The target is an Amphi-Trp domain-containing protein from Halogranum.

Target sequence: MSKVTTLGELDVFDHVRVLLTDDTEIEGRATAIDYVPDERLRLELRPRHSGVRYELSAEHGGSRWSPVRVRRCDTEADAVEWESLGNVGGVSVRPDTSASV

Starting nanobody, numbered sequentially along the chain: QVQLVESGGGSVQAGGSLRLSCAASGNISRYARMGWFRQGPGKEREGVASIKIDDGRTYYTDSVKGRFTISQDNAKNTIYLQMNSLKPEDTAMYFCAGRLPREERTGSGGGGYYWGRGTQVTVSS

A model of the two together, with the target as the first chain:
Amino acid sequence: MSKVTTLGELDVFDHVRVLLTDDTEIEGRATAIDYVPDERLRLELRPRHSGVRYELSAEHGGSRWSPVRVRRCDTEADAVEWESLGNVGGVSVRPDTSASV
Amino acid sequence: QVQLVESGGGSVQAGGSLRLSCAASGNISRYARMGWFRQGPGKEREGVASIKIDDGRTYYTDSVKGRFTISQDNAKNTIYLQMNSLKPEDTAMYFCAGRLPREERTGSGGGGYYWGRGTQVTVSS
Repeated sequence: MSKVTTLGELDVFDHVRVLLTDDTEIEGRATAIDYVPDERLRLELRPRHSGVRYELSAEHGGSRWSPVRVRRCDTEADAVEWESLGNVGGVSVRPDTSASV
Repeated sequence: QVQLVESGGGSVQAGGSLRLSCAASGNISRYARMGWFRQGPGKEREGVASIKIDDGRTYYTDSVKGRFTISQDNAKNTIYLQMNSLKPEDTAMYFCAGRLPREERTGSGGGGYYWGRGTQVTVSS
């Protein structure tokens, strides 16, 4: 499950590109990472110039990880309404540069 | 062995304020990042705010931006969450978490996280 481990080991603000299984591409900085090996993965991706955010999540069902599911919501809406986009097919990471300013 | 202890939770009317504290038993500079998660009734745990310990860079989830402020006091080995303009939707168990630097996570057992036991925040309308 290299996708799950790759996502779970992100640092906050690492930049991530995600290719969904339908070849849709999303990107954003990783935030709110909640990863427990062999149990759960949940994180957000926040695009810099988009009015949306993405949630990526997976569960370990005792023998293997579920697919990493992707949901989207509008960051400017008063109510959170999640729209399912499908599953992660591929992940590429660019670590955040740690400039102190 | 590092432990995290939250305090400052309680009940408050909508529009009120609370300040949560999370005291670490050891030096908080060992963490790459510390922060707050919350879990409301029947909901998944979600991230609320975090702070990068070495440079003070912060993150806030959208629903709390402008209302909540995370801060750190390294001399007291403590982080804080100032919660203003509280809403009933903020009702949750609030957990402090600290995450080790990436290179120290191997063998930690929990993805490099240490978690507090949580403190309840209840906001009534």

All structures and outcomes described here come from computed predictions rather than measurements.

The predicted grip of the G110N/Y113A variant on the target loosens sharply relative to the starting design. In the binder's CDR3, Y113 hydrogen-bonds to the backbone of target I33, while G110 grazes target Y35 and P37. Alanine cannot make that side-chain bond and asparagine restricts the loop, so either mutation may be responsible.

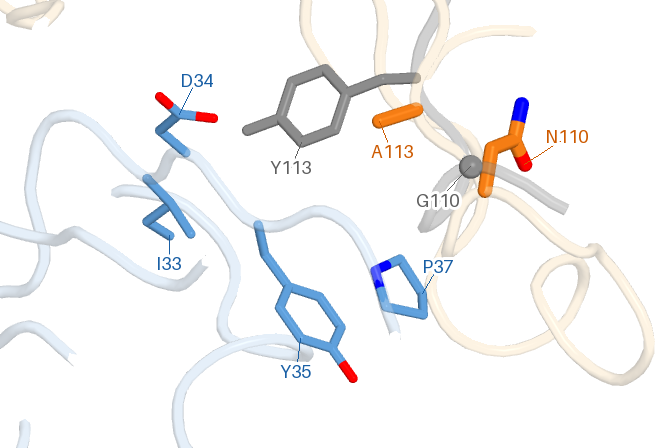
G110N and Y113A near target I33, Y35 and P37, with old side chains gray, new ones orange and target residues blue. These views use one predicted model apiece and draw its polar contacts as dashes; the text follows the consensus of the predictions, so the two can differ.

If S108P is made, the binder is expected to bind much worse. S108 in CDR3 has no stable target contact, so the cost may come from proline constraining the loop's backbone.

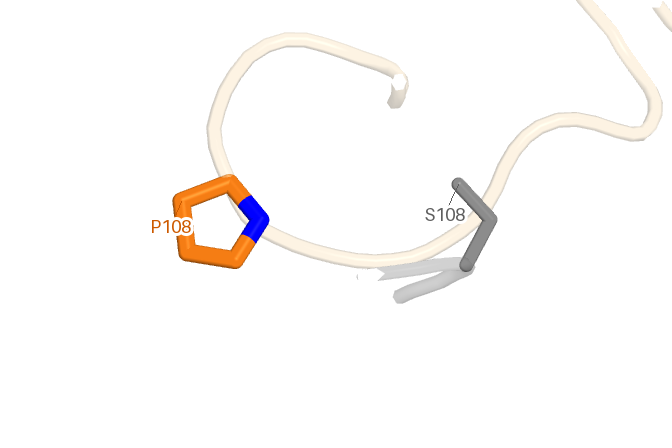
S108P overlaid on the starting pose, with no target residue nearby.

The binder bearing D55Y and G110R is predicted to engage far less tightly than the parent, the best design so far. D55 in CDR2 only brushes target A99, and G110 is similarly peripheral. The variant has no reliable pose, and these marginal contacts do not explain the loss.

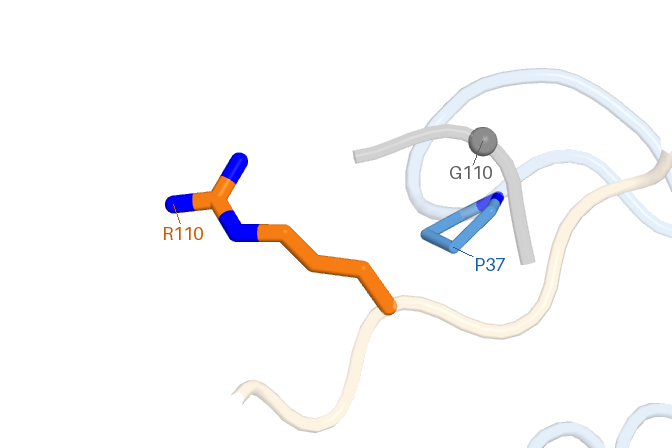
G110R overlaid on the parent's pose, near target P37.

With G110L and Y113I, computed binding comes out much weaker. Isoleucine gives up the hydrogen bond to target I33, and leucine replaces a flexible glycine. The loop may need G110, although each of its replacements comes with a second mutation.

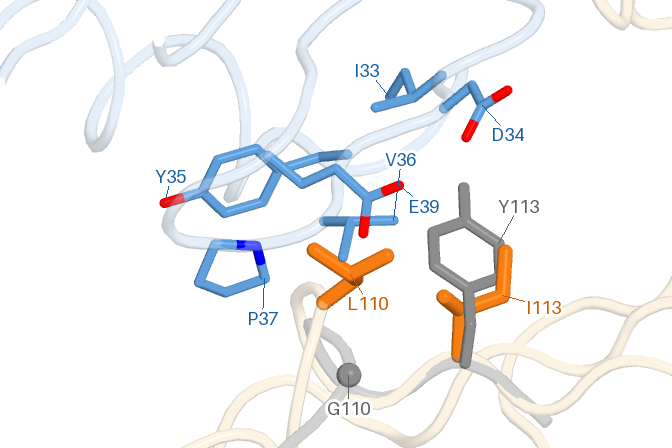
G110L and Y113I overlaid on the parent's pose, along target I33 to P37.

If the binder takes on R57Q and R102Y, its modelled engagement is severely impaired. R57 in CDR2 lies against target F13 and forms a salt bridge with target D96, while R102 in CDR3 hydrogen-bonds to the backbone of target E9. Losing both arginines plausibly outweighs any relief of repulsion between R57 and target R29.

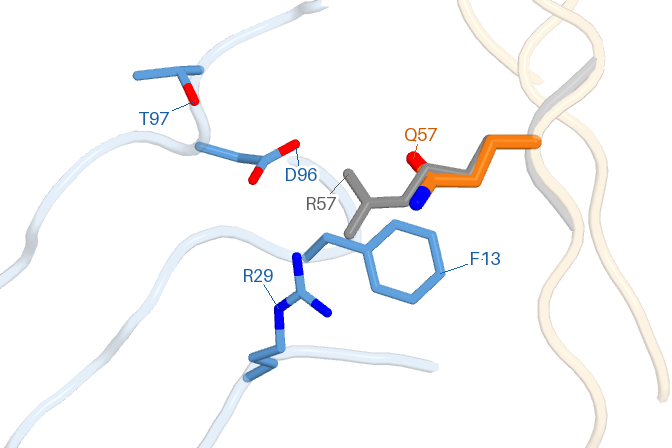
R57Q overlaid on the parent's pose, near target F13, R29 and D96.

The predicted hold of the Y59I/R102K variant loosens greatly. Y59 in CDR2 rests against target F13, T31 and A32 and hydrogen-bonds to target E44. Isoleucine lacks both ring and hydroxyl, and lysine at 102 keeps arginine's charge without its bonding geometry, so either could contribute.

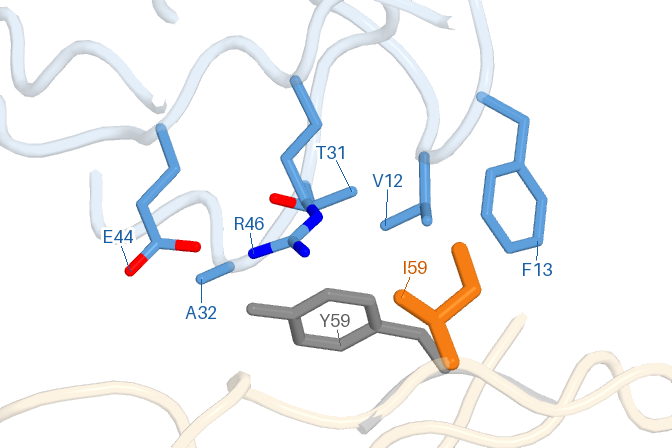
Y59I overlaid on the parent's pose, near target F13, T31, A32 and E44.

If P101Y and R105S are made, the binder is expected to bind far worse. R105 in CDR3 forms salt bridges with target E9 and D11 and a hydrogen bond to the E9 backbone. Short, neutral serine probably cannot replace it, though P101, which has no lasting contact, may also help shape the loop.

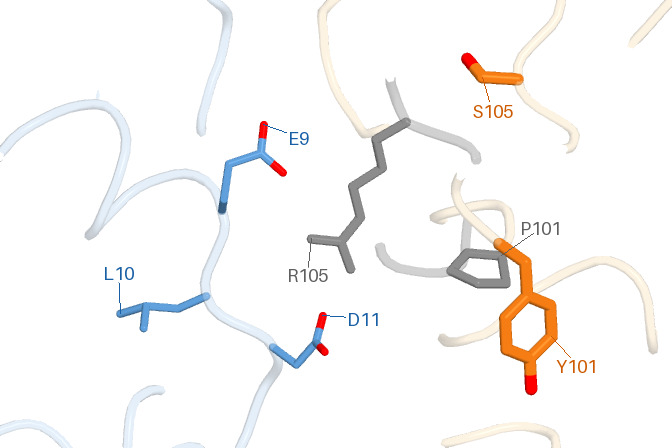
P101Y and R105S overlaid on the parent's pose, near target E9, L10 and D11.

The binder bearing G109L is modelled as engaging much less tightly than the parent. G109 in CDR3 makes no persistent contact, and the variant cannot be placed with confidence. An effect on loop conformation is possible, but the contacts offer no explanation.

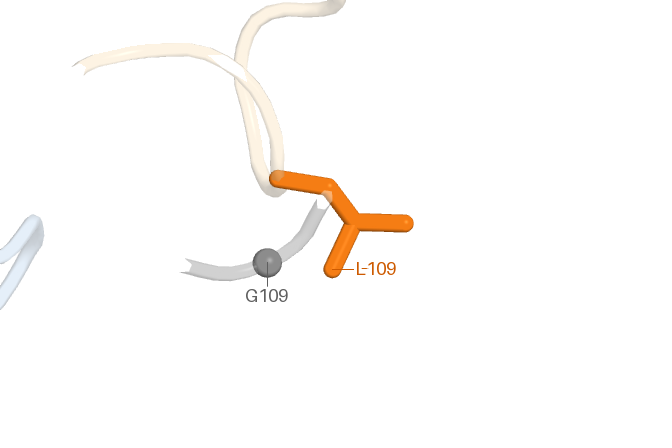
G109L, with no target residue close enough to draw.

With R105E and Y113F, predicted binding comes out far weaker. Glutamate puts a negative charge where arginine paired with target E9 and D11, which probably causes repulsion. Phenylalanine also lacks the hydroxyl that can bond to the backbone of target I33, and the two effects are not separated.

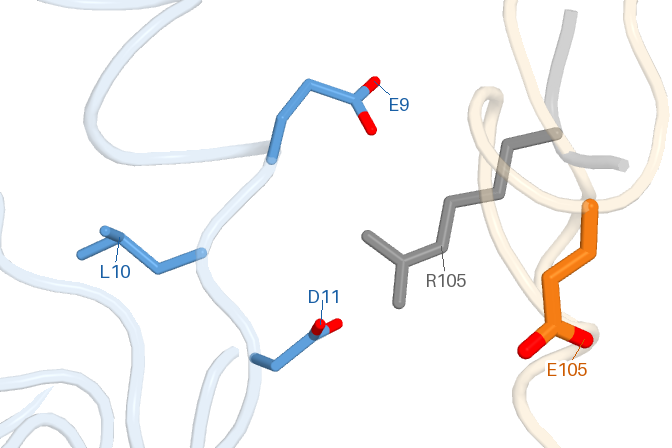
R105E overlaid on the parent's pose, near target E9, L10 and D11.

If the binder takes on T58Y, its engagement is expected to suffer greatly. T58 in CDR2 only skims target F13, which does not account for so large a loss. The starting design remains the parent.

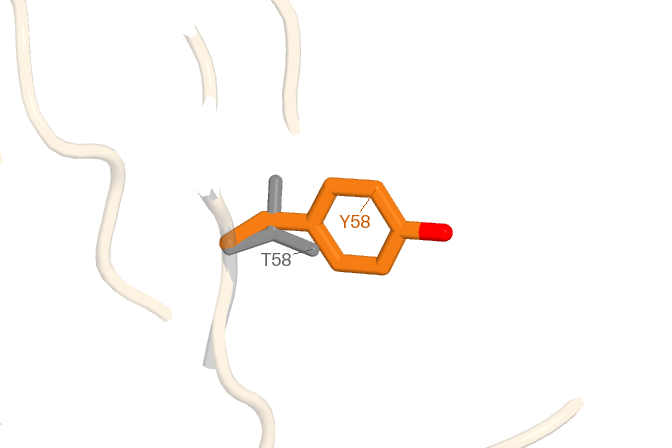
T58Y overlaid on the parent's pose, with no target residue nearby.

The predicted grip of the R33H/G109L variant tightens, and it becomes the parent. In CDR1, R33 lies against target V12, whereas H33 contacts both D11 and V12. L109 stays without a stable contact. Binder S50 gains contact with target V12 and a hydrogen bond to the T31 backbone, and binder K52 meets target F13. Some contacts lapse, including the salt bridge from binder E44 to target R40.

Because G109L alone does poorly, R33H makes the difference in this background, perhaps because the compact ring lets CDR2 settle closer. Whether L109 adds anything alongside H33 is unknown.

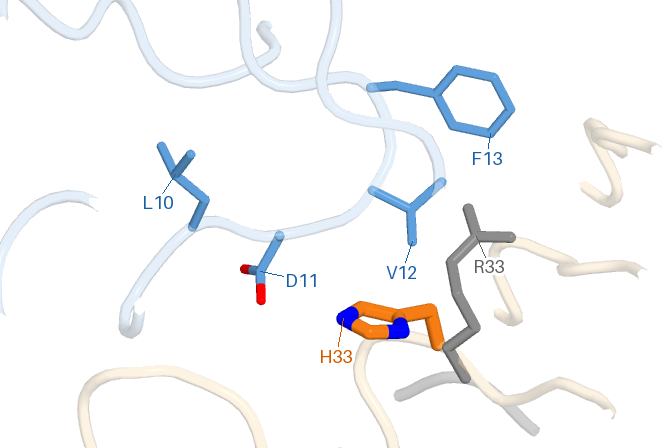
R33H beside target L10, D11, V12 and F13.

If Y113I is made, the binder is predicted to bind better, and the mutation is kept. Y113 touches target I33 and bonds to its backbone, while I113 sits against target Y35. The gain comes despite losses that include the salt bridge from binder R45 to target D34 and the new S50 hydrogen bond. Nonpolar contact with Y35 therefore appears to suit this position. The earlier G110L/Y113I result may reflect G110L or the different parent.

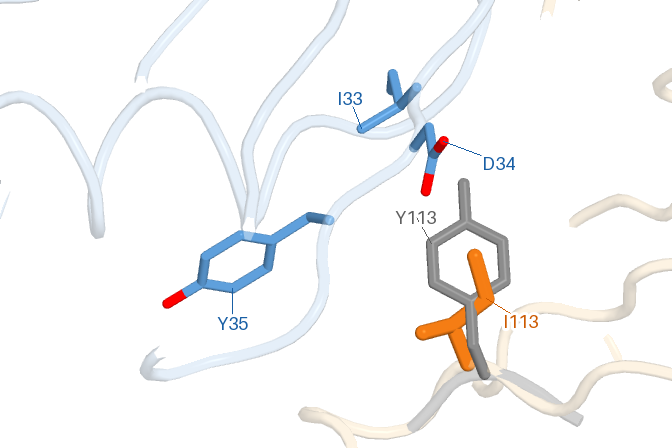
Y113I beside target I33, D34 and Y35.

The binder bearing Y59W is modelled as engaging more tightly than the parent, and replaces it. Tryptophan keeps contact with target F13, T31 and R46 and adds A32, while losing tyrosine's hydrogen bonds to target E44 and R46. Binder R99 also gains contact with target E9. A broad aromatic surface seems more useful here than the hydroxyl, consistent with the poor result for the variant containing Y59I.

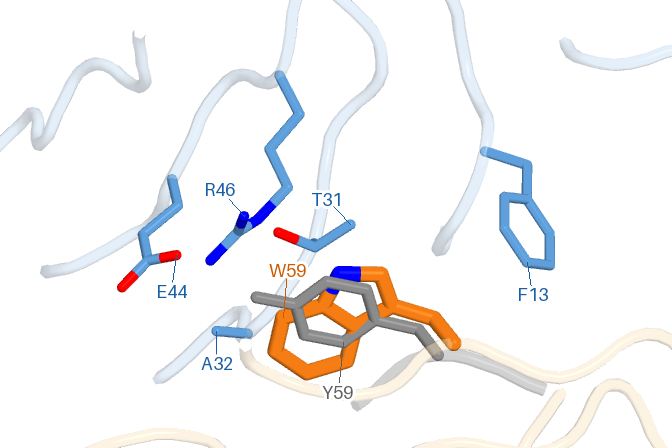
Y59W among target F13, T31, A32, E44 and R46.

With Y31F and R105A, computed binding comes out much weaker. Y31 in CDR1 has no steady partner, whereas R105 bonds to the backbone of target E9 and pairs with D11. Loss of the arginine is the likelier cause, though it is not isolated.

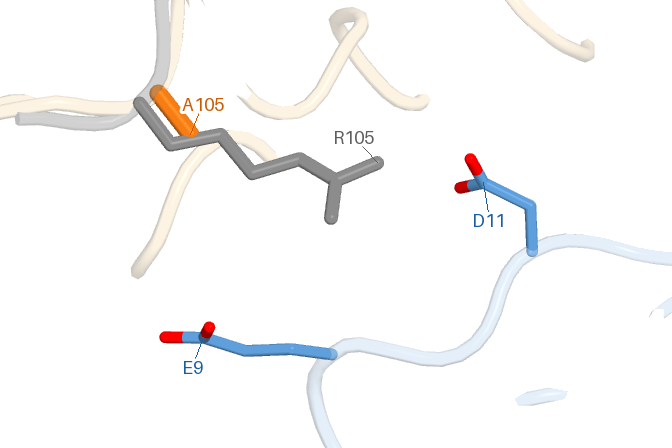
R105A overlaid on the parent's pose, near target E9 and D11.

If the binder takes on R102N, its predicted engagement is heavily impaired. In this parent, R102 forms salt bridges with target D11 and D14. Asparagine is shorter and uncharged, and this single mutation leaves no dependable pose, suggesting that the acidic patch needs a long, positive partner.

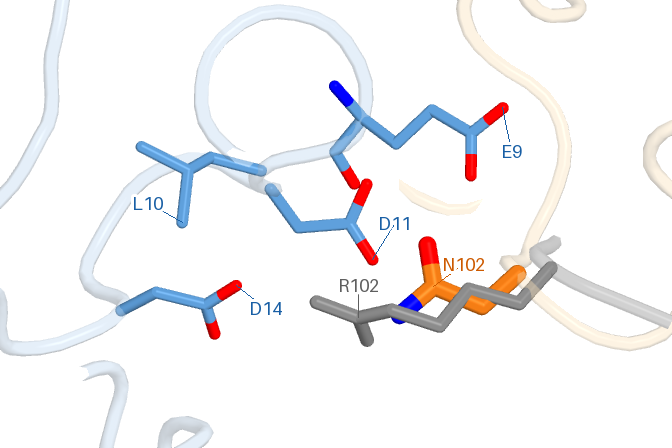
R102N overlaid on the parent's pose, near target E9, D11 and D14.

The modelled grip of the R99D variant loosens drastically. R99 in CDR3 hydrogen-bonds to the backbone of target G8 and L10 and lies against E9. Aspartate cannot donate those bonds and is probably repelled by the neighbouring acidic residues of the target.

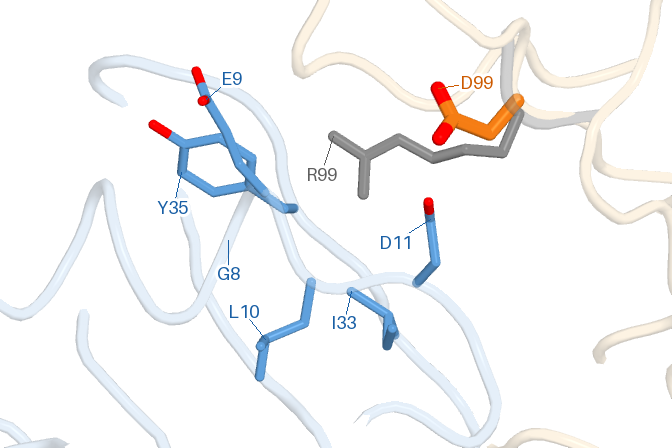
R99D overlaid on the parent's pose, near target G8, E9, L10 and D11.

If S50G and T58I are made, the binder is expected to bind better, and both CDR2 mutations are carried forward. Glycine gives up serine's contact with target V12, I58 skims target F13 just as threonine does, and binder W59 loses contact with target R46. These changes do not explain the gain, and neither mutation can be credited alone.

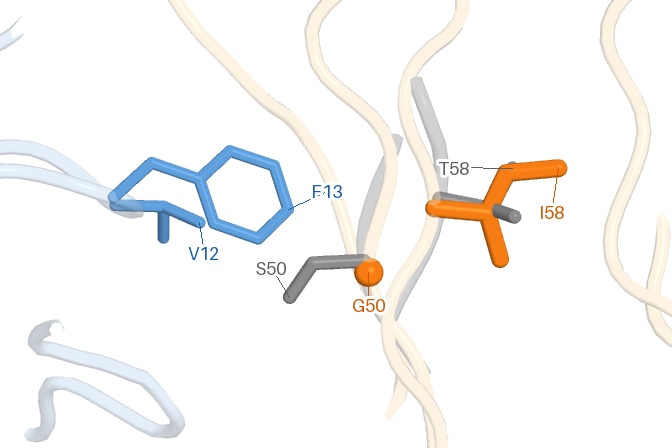
S50G and T58I near target V12 and F13.

The binder bearing K52V and R57W is predicted to engage far less tightly than the parent. K52 and R57 in CDR2 each lie against target F13 and form a salt bridge with target D96. Valine and tryptophan offer nonpolar surface without charge, which suggests that at least one of these positions needs a long, basic side chain.

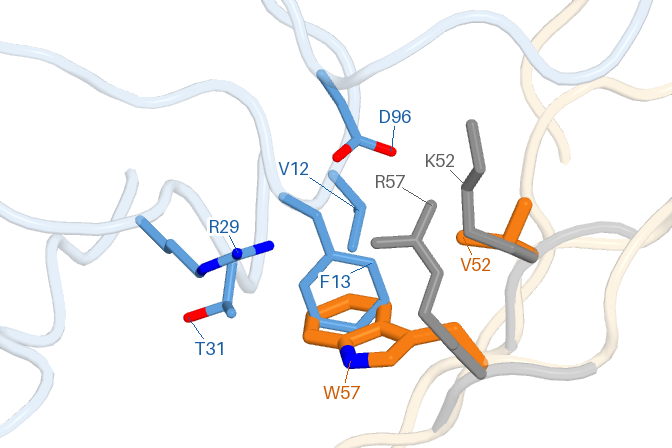
K52V and R57W overlaid on the parent's pose, near target F13, R29 and D96.

With K52H and R105H, computed binding comes out weaker than for the parent. H52 retains contact with target F13 but loses the salt bridge to D96, and H105 only grazes target E9 and D11. Binder R102 gains packing against target D11 as H33 loses it, and the salt bridge from binder D62 to target R46 disappears. Histidine is probably too short and too weakly charged to substitute fully, though each mutation's share is unresolved.

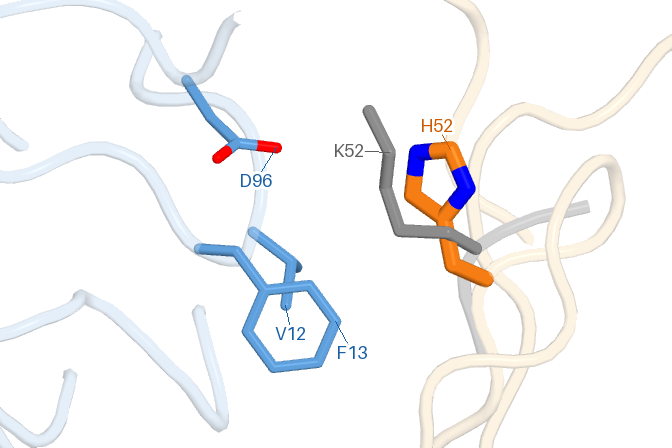
K52H beside target V12, F13 and D96.

The best design overall carries R33H, S50G, T58I, Y59W, G109L and Y113I. It is predicted to bind far better than the starting nanobody, with a confidently modelled interface.

Final sequence: QVQLVESGGGSVQAGGSLRLSCAASGNISRYAHMGWFRQGPGKEREGVAGIKIDDGRIWYTDSVKGRFTISQDNAKNTIYLQMNSLKPEDTAMYFCAGRLPREERTGSLGGGIYWGRGTQVTVSS

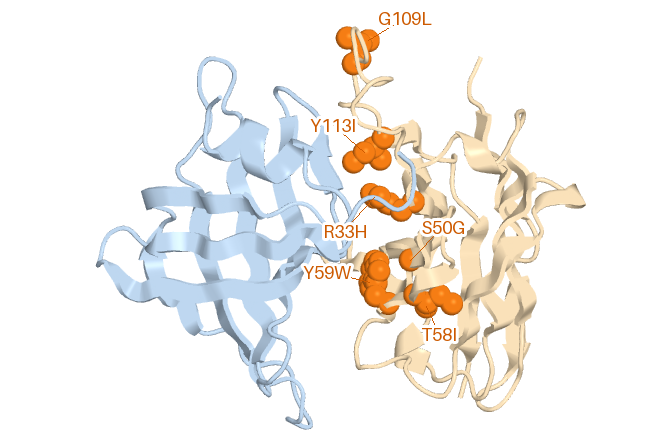
The final complex, with the target pale blue, the binder pale orange and side chains that differ from the start as orange spheres.

The predictions favor a binder that meets the target's acidic stretch from G8 to D14 with arginines at CDR3 positions 99, 102 and 105, the first two supported by single mutations. Around target V12 and F13, they favor a compact histidine at binder position 33, a large aromatic at 59, and long basic residues at 52 and 57 that also reach target D96. Isoleucine at 113 supplies nonpolar contact with target Y35, and G50 and I58 are favored as a pair.

The predictions disfavor shortening or neutralizing the basic side chains, or reversing their charge. They also argue against proline at 108, tyrosine at 58, leucine at 109 without H33 and, less certainly, any replacement of G110. Little direct contact with this target does not make a binder position safe to mutate.